# Reviewing a minibinder against a Pseudonocardiaceae acetyltransferase

The starting design was a helical minibinder of 74 residues, set against its target, a ribosomal protein N-acetylase from Pseudonocardiaceae, through its second and third helices and the loop between them.

Target sequence: MEPVEINAGTYYLRSLRADELLDDRPRLLAAFADPVHRRFVPHYVVSTVEAATAYVEGRAREWIRDERCSWAVAEPTTGELLGEVGLKRLDLDAGTAEAAVWVHPAERGRGIAATALAAALRFGFGALGLRHVDYRHDAANHPSEAVARKCGFTLVDAAGSEQRWRLASDGDA

Starting design: MKIETADQIVEILREAYGENFTPEKEKAVREEFAYMEKLAEYEKKHGLYASDFKLGVDPEDLFYKITKAMKRLR

A model of the two together, with the target as the first chain:
């Protein structure tokens, strides 16, 4: 599908960009240099401009392939990247996805994650017709637990090193 | 388990799906695997570590992508 921009109230959700007018790569490099960020977002190593470019390109490709809806969480006045939110492992036939969110290290503790995730979830349930969305995080990631609770997720598994949460659409029995 | 070839995936899927694993679904699986291999090479070349595995680290992600490619066929 083509990317969609979302008004998230205090923030706005846009595609990740790496162009002359708006370049997310400096903020991506700074975020992935932070030890706490790397601990809880371990899948990617984004340490060069080339890697940051490939990261942005990968997010765009995932939209087109219906694999992941990804947004930069942006400051409305500057367009600056404050974080990223996504609906990954997208399965439009089953009506399922997995939520993912991170906040730039410099922007933590401002309630950005919960606000951005709530907007992405409204898009997932309203525009995509998803039946439920899962959310997983490292059990030691207590801020992510708070985000799950604030967004209305129900804890479904906490037996291992990860906690798993689920949010169903209102019409789901 | 380490998955390195399309033949390994195809064998797992034949066992799991039996007669429902049609030649058309096998073709789609092999094409998606080839696409994933090229993507992993590109990402590794640019220093974006997707994984230490050839196609990404997570068997769940691998089977998600492969199964999705088959679900487009009826």
């Amino acid at each position: 599908m083509e990317p969609v921009e979302i008004n998230a109230g205090t923030y706005y959700l846009r595609s990740l960009r790496a162009d002359e007018l708006l370049d997310d790569r400096p903020r991506l490099l700074a975020a992935f240099a932070d030890p706490v960020h790397r601990r809880f977002v371990p899948h990617y190593v984004v340490s060069t401009v080339e890697a940051a470019t490939a990261y942005v390109e990968g997010r765009a490709r995932e939209w087109i392939r219906d694999e992941r809806c990804s947004w930069a969480v942006a400051e409305p006045t500057t367009g600056e990247l404050l974080g990223e939110v996504g609906l990954k492992r997208l399965d439009l036939d089953a009506g399922t996805a997995e939520a993912a969110v991170w906040v730039h290290p410099a922007e933590r503790g401002r309630g950005i994650a919960a606000t951005a995730l709530a907007a992405a979830l409204r898009f997932g349930f309203g525009a995509l017709g998803l039946r439920h969305v899962d959310y997983r995080h490292d059990a030691a990631n207590h801020p992510s637990e708070a985000v799950a609770r604030k967004c209305g997720f129900t804890l479904v598994d906490a037996a291992g090193s990860e906690q798993r949460w689920r949010l169903a659409s209102d019409g789901d029995a | 388990m380490k998955i390195e070839t399309a033949d390994q995936i195809v064998e797992i899927l034949r066992e799991a799906y039996g007669e429902n694993f049609t030649p058309e679904k096998e073709k789609a699986v092999r094409e998606e695997f080839a696409y994933m291999e090229k993507l992993a090479e590109y990402e590794k070349k640019h220093g974006l570590y997707a994984s230490d595995f050839k196609l990404g680290v997570d068997p769940e992600d691998l089977f998600y992508k492969i199964t999705k490619a088959m679900k487009r066929l009826r």

The binder's second helix followed a target helix, where binder E43 and E32 formed salt bridges with target R61 and R65, respectively. In the binder's loop, L48 rested against target Y44, A54 and Y55. The third helix reached target R89 and R136 with acidic side chains, and the target backbone around D66 and L90 with hydrogen bonds.

Structures and effects on binding alike were computational calls from a model, and none was measured. Each candidate was compared with the parent sequence, the best design up to that point.

## 1. H46R + E60D

Binder H46, in the second helix, lay against target E50 and shared a backbone hydrogen bond with target A51. Binder E60, in the third helix, formed a salt bridge with target R136. With H46R + E60D, the binder was predicted to bind more readily, and this candidate became the parent sequence.

R46 kept the histidine's contacts, added packing against target A54, and formed salt bridges with target E50 and E57. D60 still paired with target R136. Elsewhere, binder F53 met target H43, while binder Y35 and Y42 lost their hydrogen bonds. A long, positive side chain between acidic residues plausibly explained the gain, although the changes were not separated here.

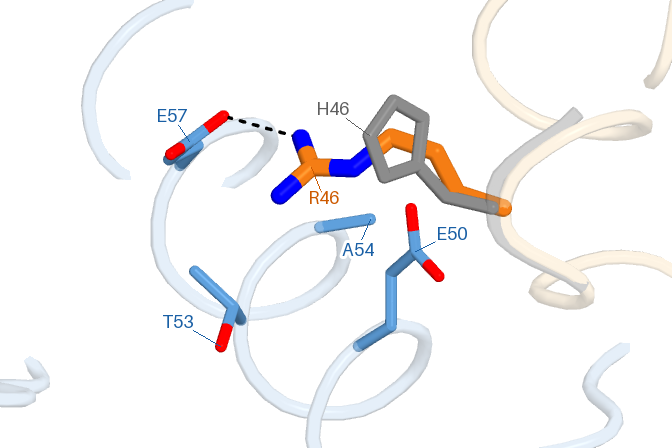
H46R near target E50, T53, A54 and E57, with the old side chain in gray, the new one in orange and target residues in blue. Throughout, dashed lines are the polar contacts of just the one model drawn; the text counts only contacts that most of the models share.

## 2. E43A + L48K + K71E

Binder E43 paired with target R61, and binder K71 with target D91. Binder L48 nestled among target Y44, A54 and Y55, its backbone hydrogen-bonded to target V45. Relative to the parent sequence, predicted binding deteriorated sharply, and the changes were dropped.

The model could not place this candidate reliably. Removing a charge, reversing another and putting lysine into a hydrophobic patch could each have contributed.

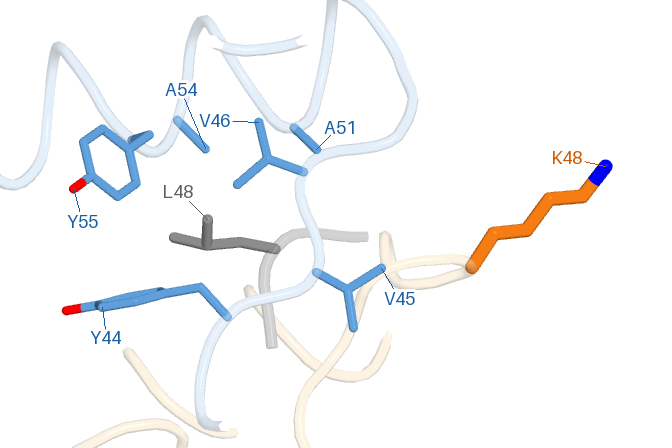
L48K, laid onto the parent's pose, beside target Y44, V45, V46, A51, A54 and Y55.

## 3. E32W + K68N

Binder E32 formed a salt bridge with target R65 but also sat near the like charge of target E67. Binder K68, in the third helix, hydrogen-bonded to the backbone of target R65 and D66. With E32W + K68N, the candidate likely ranked far below the parent sequence as a binder and was set aside.

No dependable binding arrangement emerged. Tryptophan could not replace the salt bridge, and asparagine may have been too short to reach the target backbone.

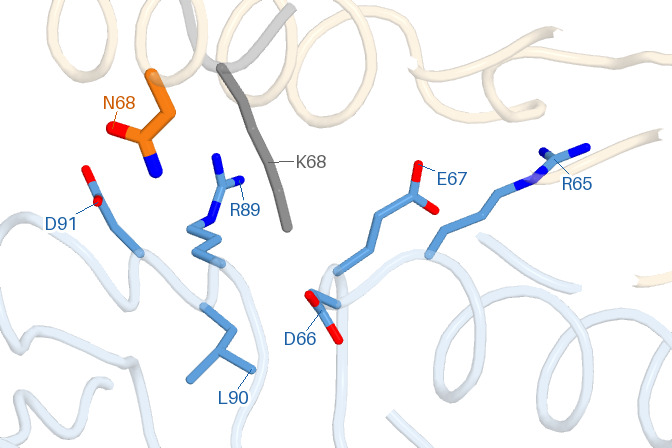
K68N with target R65, D66, E67, R89, L90 and D91.

## 4. G47V + K68L

Binder G47, at the start of the loop, only grazed target V45 and A51, while binder K68 donated hydrogen bonds to the target backbone. The changed binder was expected to bind much less readily, so the parent sequence stayed.

Its position on the target was uncertain. A leucine side chain offers no hydrogen bond donor, and branched valine may have resisted a turn that glycine allowed. Either could account for the result.

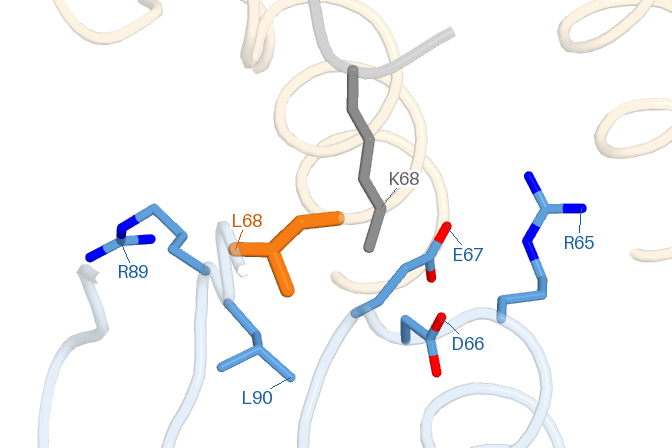
K68L, superimposed on the parent's pose, near target R65, D66, E67, R89 and L90.

## 5. R46Y

Binder R46 bridged to target E50 and E57, lay against target A54 and bonded through its backbone to target A51. For R46Y, modelled binding fell steeply, and arginine was retained.

Of those contacts, tyrosine kept only packing against target E50. Binder Y42 regained its hydrogen bond to target E57, but binder K68 lost its bond to the backbone of target R65. A neutral ring appeared to be a poor substitute for a flexible cation on this acidic surface.

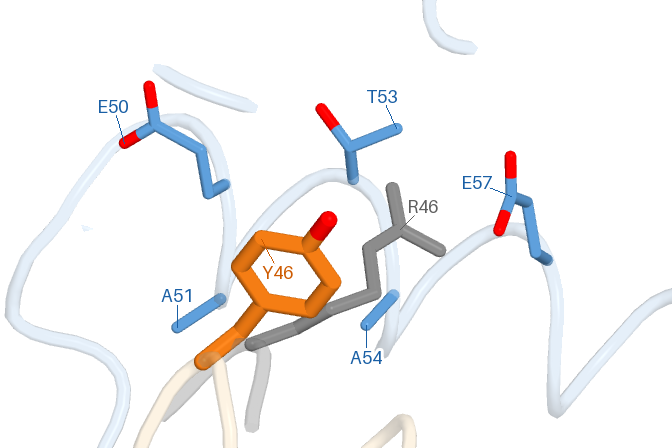
R46Y beside target E50, A51, T53, A54 and E57.

## 6. Y35L + R46H

Binder Y35, in the second helix, leaned on target R65, and binder R46 held its salt bridges with target E50 and E57. With Y35L + R46H, the candidate probably stood far below the parent sequence as a binder, and neither change was kept.

The model settled on no trustworthy complex. Mostly neutral histidine would be unlikely to sustain the salt bridges, and leucine lacks the flat face that tyrosine can offer an arginine.

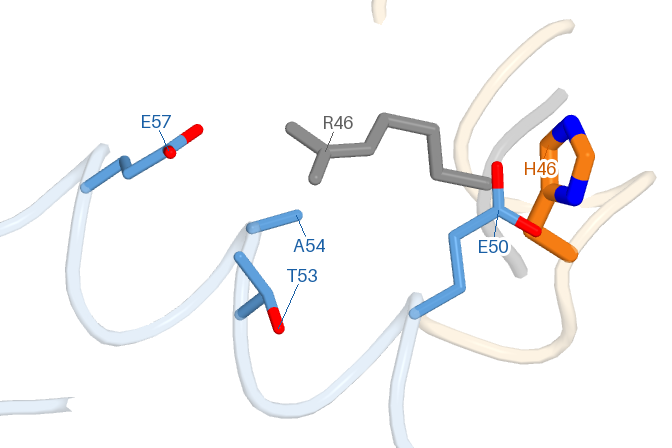
R46H with target E50, T53, A54 and E57.

## 7. Y49F

Binder Y49, in the loop, rested against target Y44. With Y49F, the binder was predicted to engage the target more readily, and the candidate became the parent sequence.

F49 kept that contact and also packed against target H43. The hydroxyl had made no hydrogen bond to the target, so removing it may have let the ring settle against these residues at little cost.

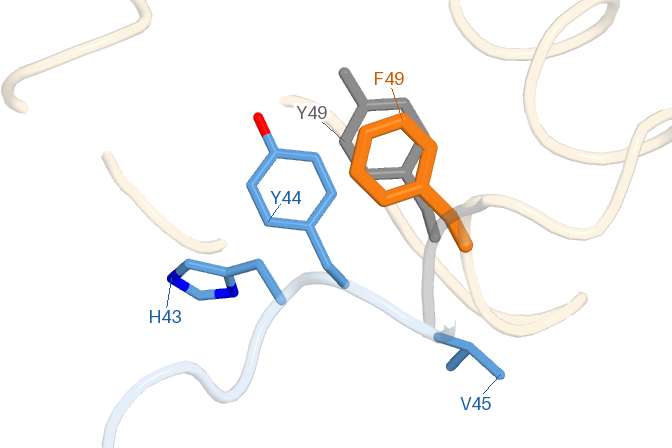
Y49F next to target H43, Y44 and V45.

## 8. L39W + L48I + V57Q

Binder L39 lay against target R61, binder L48 filled the patch at target Y44, A54 and Y55, and binder V57 touched target H43. Computed binding deteriorated greatly relative to the parent sequence, which was retained.

W39 and I48 kept the same partners, while Q57 had no consistent one. Binder A50 and D58 gained contact with target H43, and binder K68 traded the backbone of target R65 for that of L90. Binder R46 lost its bonds to target A51 and E57. The altered shapes may have shifted the binder, but no single change could be blamed.

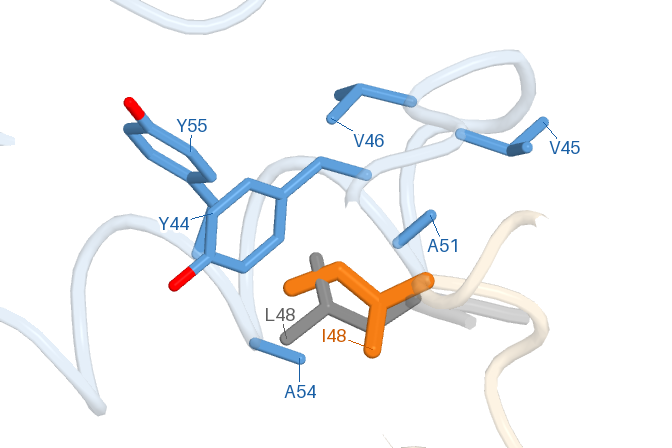
L48I among target Y44, V45, V46, A51, A54 and Y55.

## 9. R72Q

Binder R72, late in the third helix, only brushed target R65 in the parent sequence. With R72Q, the candidate likely ranked below its parent as a binder and was not carried forward.

Glutamine made no lasting contact with the target. Losing so marginal a contact did not readily explain the decline.

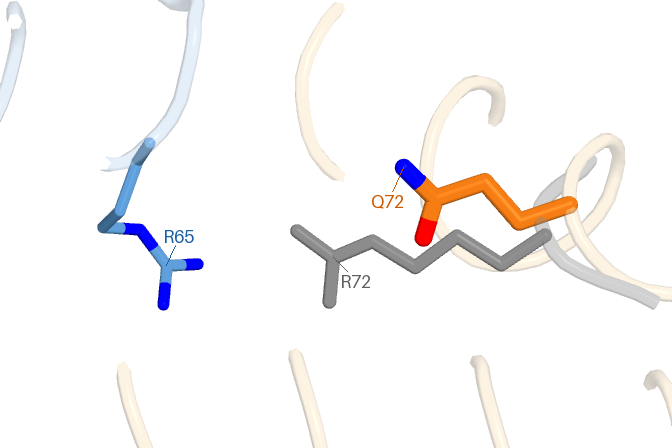
R72Q near target R65.

## 10. D58A + Y64F

Binder D58, in the loop, formed a salt bridge with target R89. Binder Y64 lay against target E67, R89 and L90 and hydrogen-bonded to the backbone of target D66, E67 and L90. The changed binder was predicted to bind far less readily, and both changes were discarded.

A58 only skimmed target H43. F64 still met target R89 and L90 but lost the hydrogen bonds, and new bonds from the backbone of binder G56 and D60 apparently did not compensate. Unlike the hydroxyl at binder position 49, this one had target partners, though its loss was confounded with that of the salt bridge.

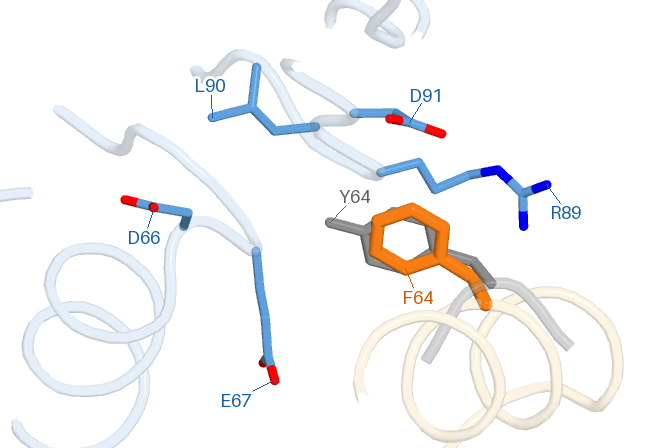
Y64F beside target D66, E67, R89, L90 and D91.

## 11. R46T

Binder R46 still spanned target E50, A54 and E57, with its backbone bonded to target A51. For R46T, predicted binding declined, so the parent sequence stood.

Threonine kept packing against target E50 and A54 and made a backbone hydrogen bond to target T48. The salt bridges and the A51 bond disappeared, as did the bond from binder K68 to target R65. Retaining contact with target A54 may have made this loss milder than tyrosine's.

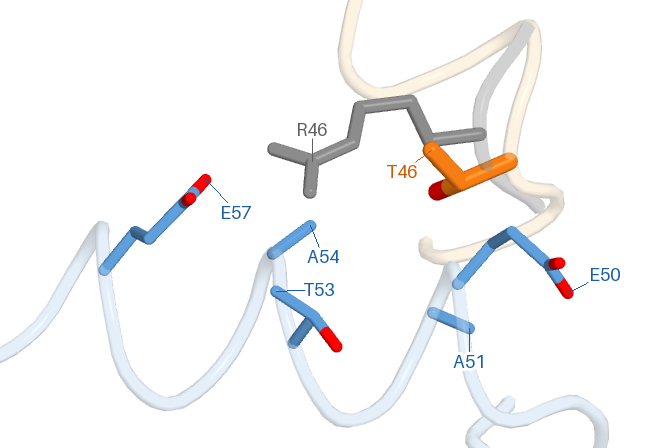
R46T with target E50, A51, T53, A54 and E57.

## 12. R46H

This change restored the starting histidine in place of binder R46, the salt-bridge partner of target E50 and E57. With R46H alone, the candidate likely fell far below the parent sequence as a binder, and arginine stayed.

H46 kept contact with target E50 and the backbone bond to target A51, and binder Y35 regained a hydrogen bond to target R61. The salt bridges and packing against target A54 were gone. This isolated reversal supported arginine as the main source of the first candidate's gain.

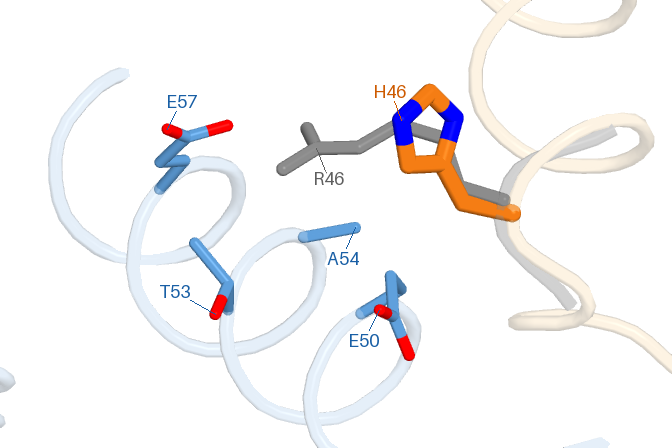
R46H near target E50, T53, A54 and E57.

## 13. F49M + V57Q + D60E

Binder F49 lay against target H43 and Y44, binder V57 touched target H43, and binder D60 paired with target R136. The changed binder was expected to bind more readily and became the parent sequence.

M49 kept the ring's partners, whereas Q57 only grazed target H43. E60 held the salt bridge and reached target R89, despite nearing the like charge of target E98. Binder D58 came against target H43, and binder D61 lost its salt bridge with target R89. These mixed shifts did not clearly explain the gain. They did suggest that V57Q was not harmful in every setting.

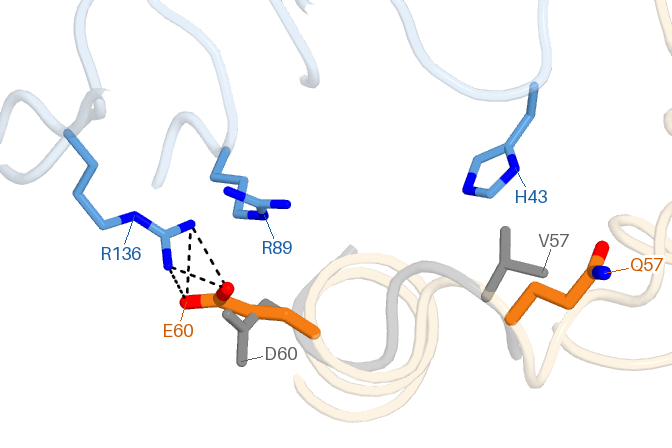
D60E and V57Q with target H43, R89 and R136.

## 14. G47D + F53L + E60P

Binder G47 lightly touched target V45 and A51, binder F53 rested on target H43, and binder E60 engaged target R89 and R136. Relative to the parent sequence, modelled binding deteriorated severely, and the changes were dropped.

The candidate could not be positioned with confidence. Proline removed the charge and may have distorted the third helix, while the loop lost both a flexible glycine and an aromatic ring. Their shares were unresolved.

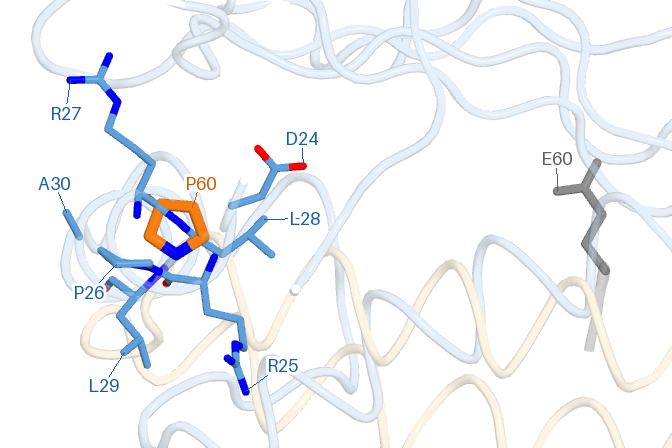
E60P, laid onto the parent's pose, with target D24, R25, P26, R27, L28, L29 and A30.

## 15. M49D + K65R + K68G

Binder M49 packed against target H43 and Y44, binder K65 just reached target E67, and binder K68 bonded to the backbone of target R65 and D66. With these changes, the candidate likely ranked far below the parent sequence as a binder and was not kept.

No reliable complex was predicted. Aspartate put a charge where nonpolar side chains had served, and glycine removed the lysine's donor group while probably weakening the helix. The conservative K65R could not be judged separately.

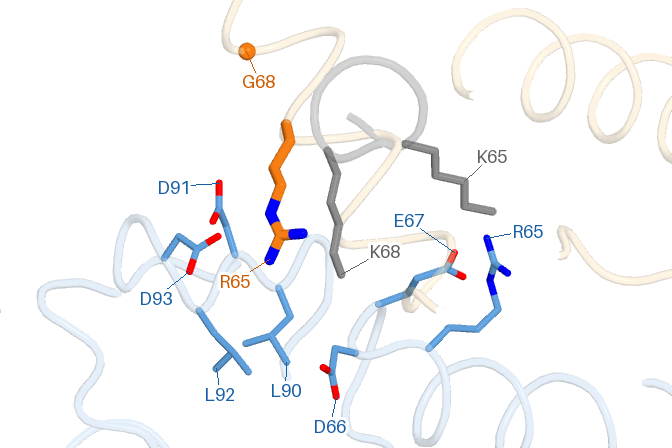
K68G and K65R, overlaid on the parent's pose, near target R65, D66, E67, L90, D91, L92 and D93.

## The best design and what the target wants

Candidate 13 was the best overall, with a confidently modelled interface and far better predicted binding than the start. Its net changes were H46R + Y49M + V57Q, since position 60 had returned to glutamate.

Final design: MKIETADQIVEILREAYGENFTPEKEKAVREEFAYMEKLAEYEKKRGLMASDFKLGQDPEDLFYKITKAMKRLR

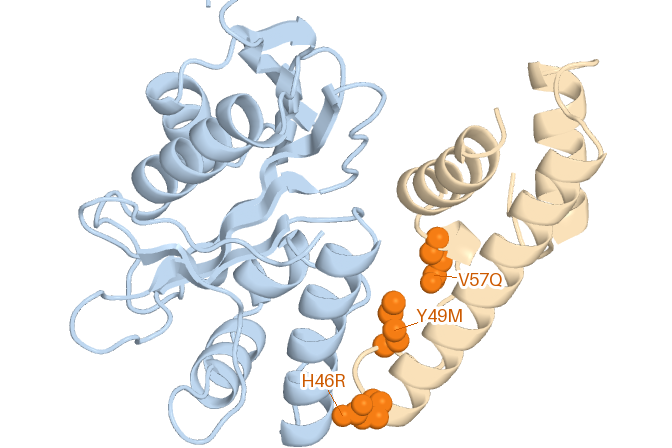
The whole final complex, with the target in pale blue, the binder in pale orange and side chains that differ from the start as orange spheres.

The predictions most clearly favored arginine at binder position 46, reaching target E50 and E57 across A54. Tyrosine, threonine and histidine each fared worse there. They also favored a nonpolar loop surface against target H43, Y44, A54 and Y55, with phenylalanine or methionine at binder position 49, supported by binder L48 and F53.

The best models kept acidic binder residues at positions 32, 43 and 60, facing target R65, R61 and R136, respectively, with binder Y35 and L39 packed against target R65 and R61. Binder Y64 and K68 supplied hydrogen bonds to the target backbone, and binder R72 was preferred to glutamine for unclear reasons.

The predictions argued against charges at binder positions 48 and 49, replacing binder G47, proline at binder position 60, and stripping the donor groups from binder Y64 or K68. Those cautions all came from combined changes, so they are less certain than the preference at position 46.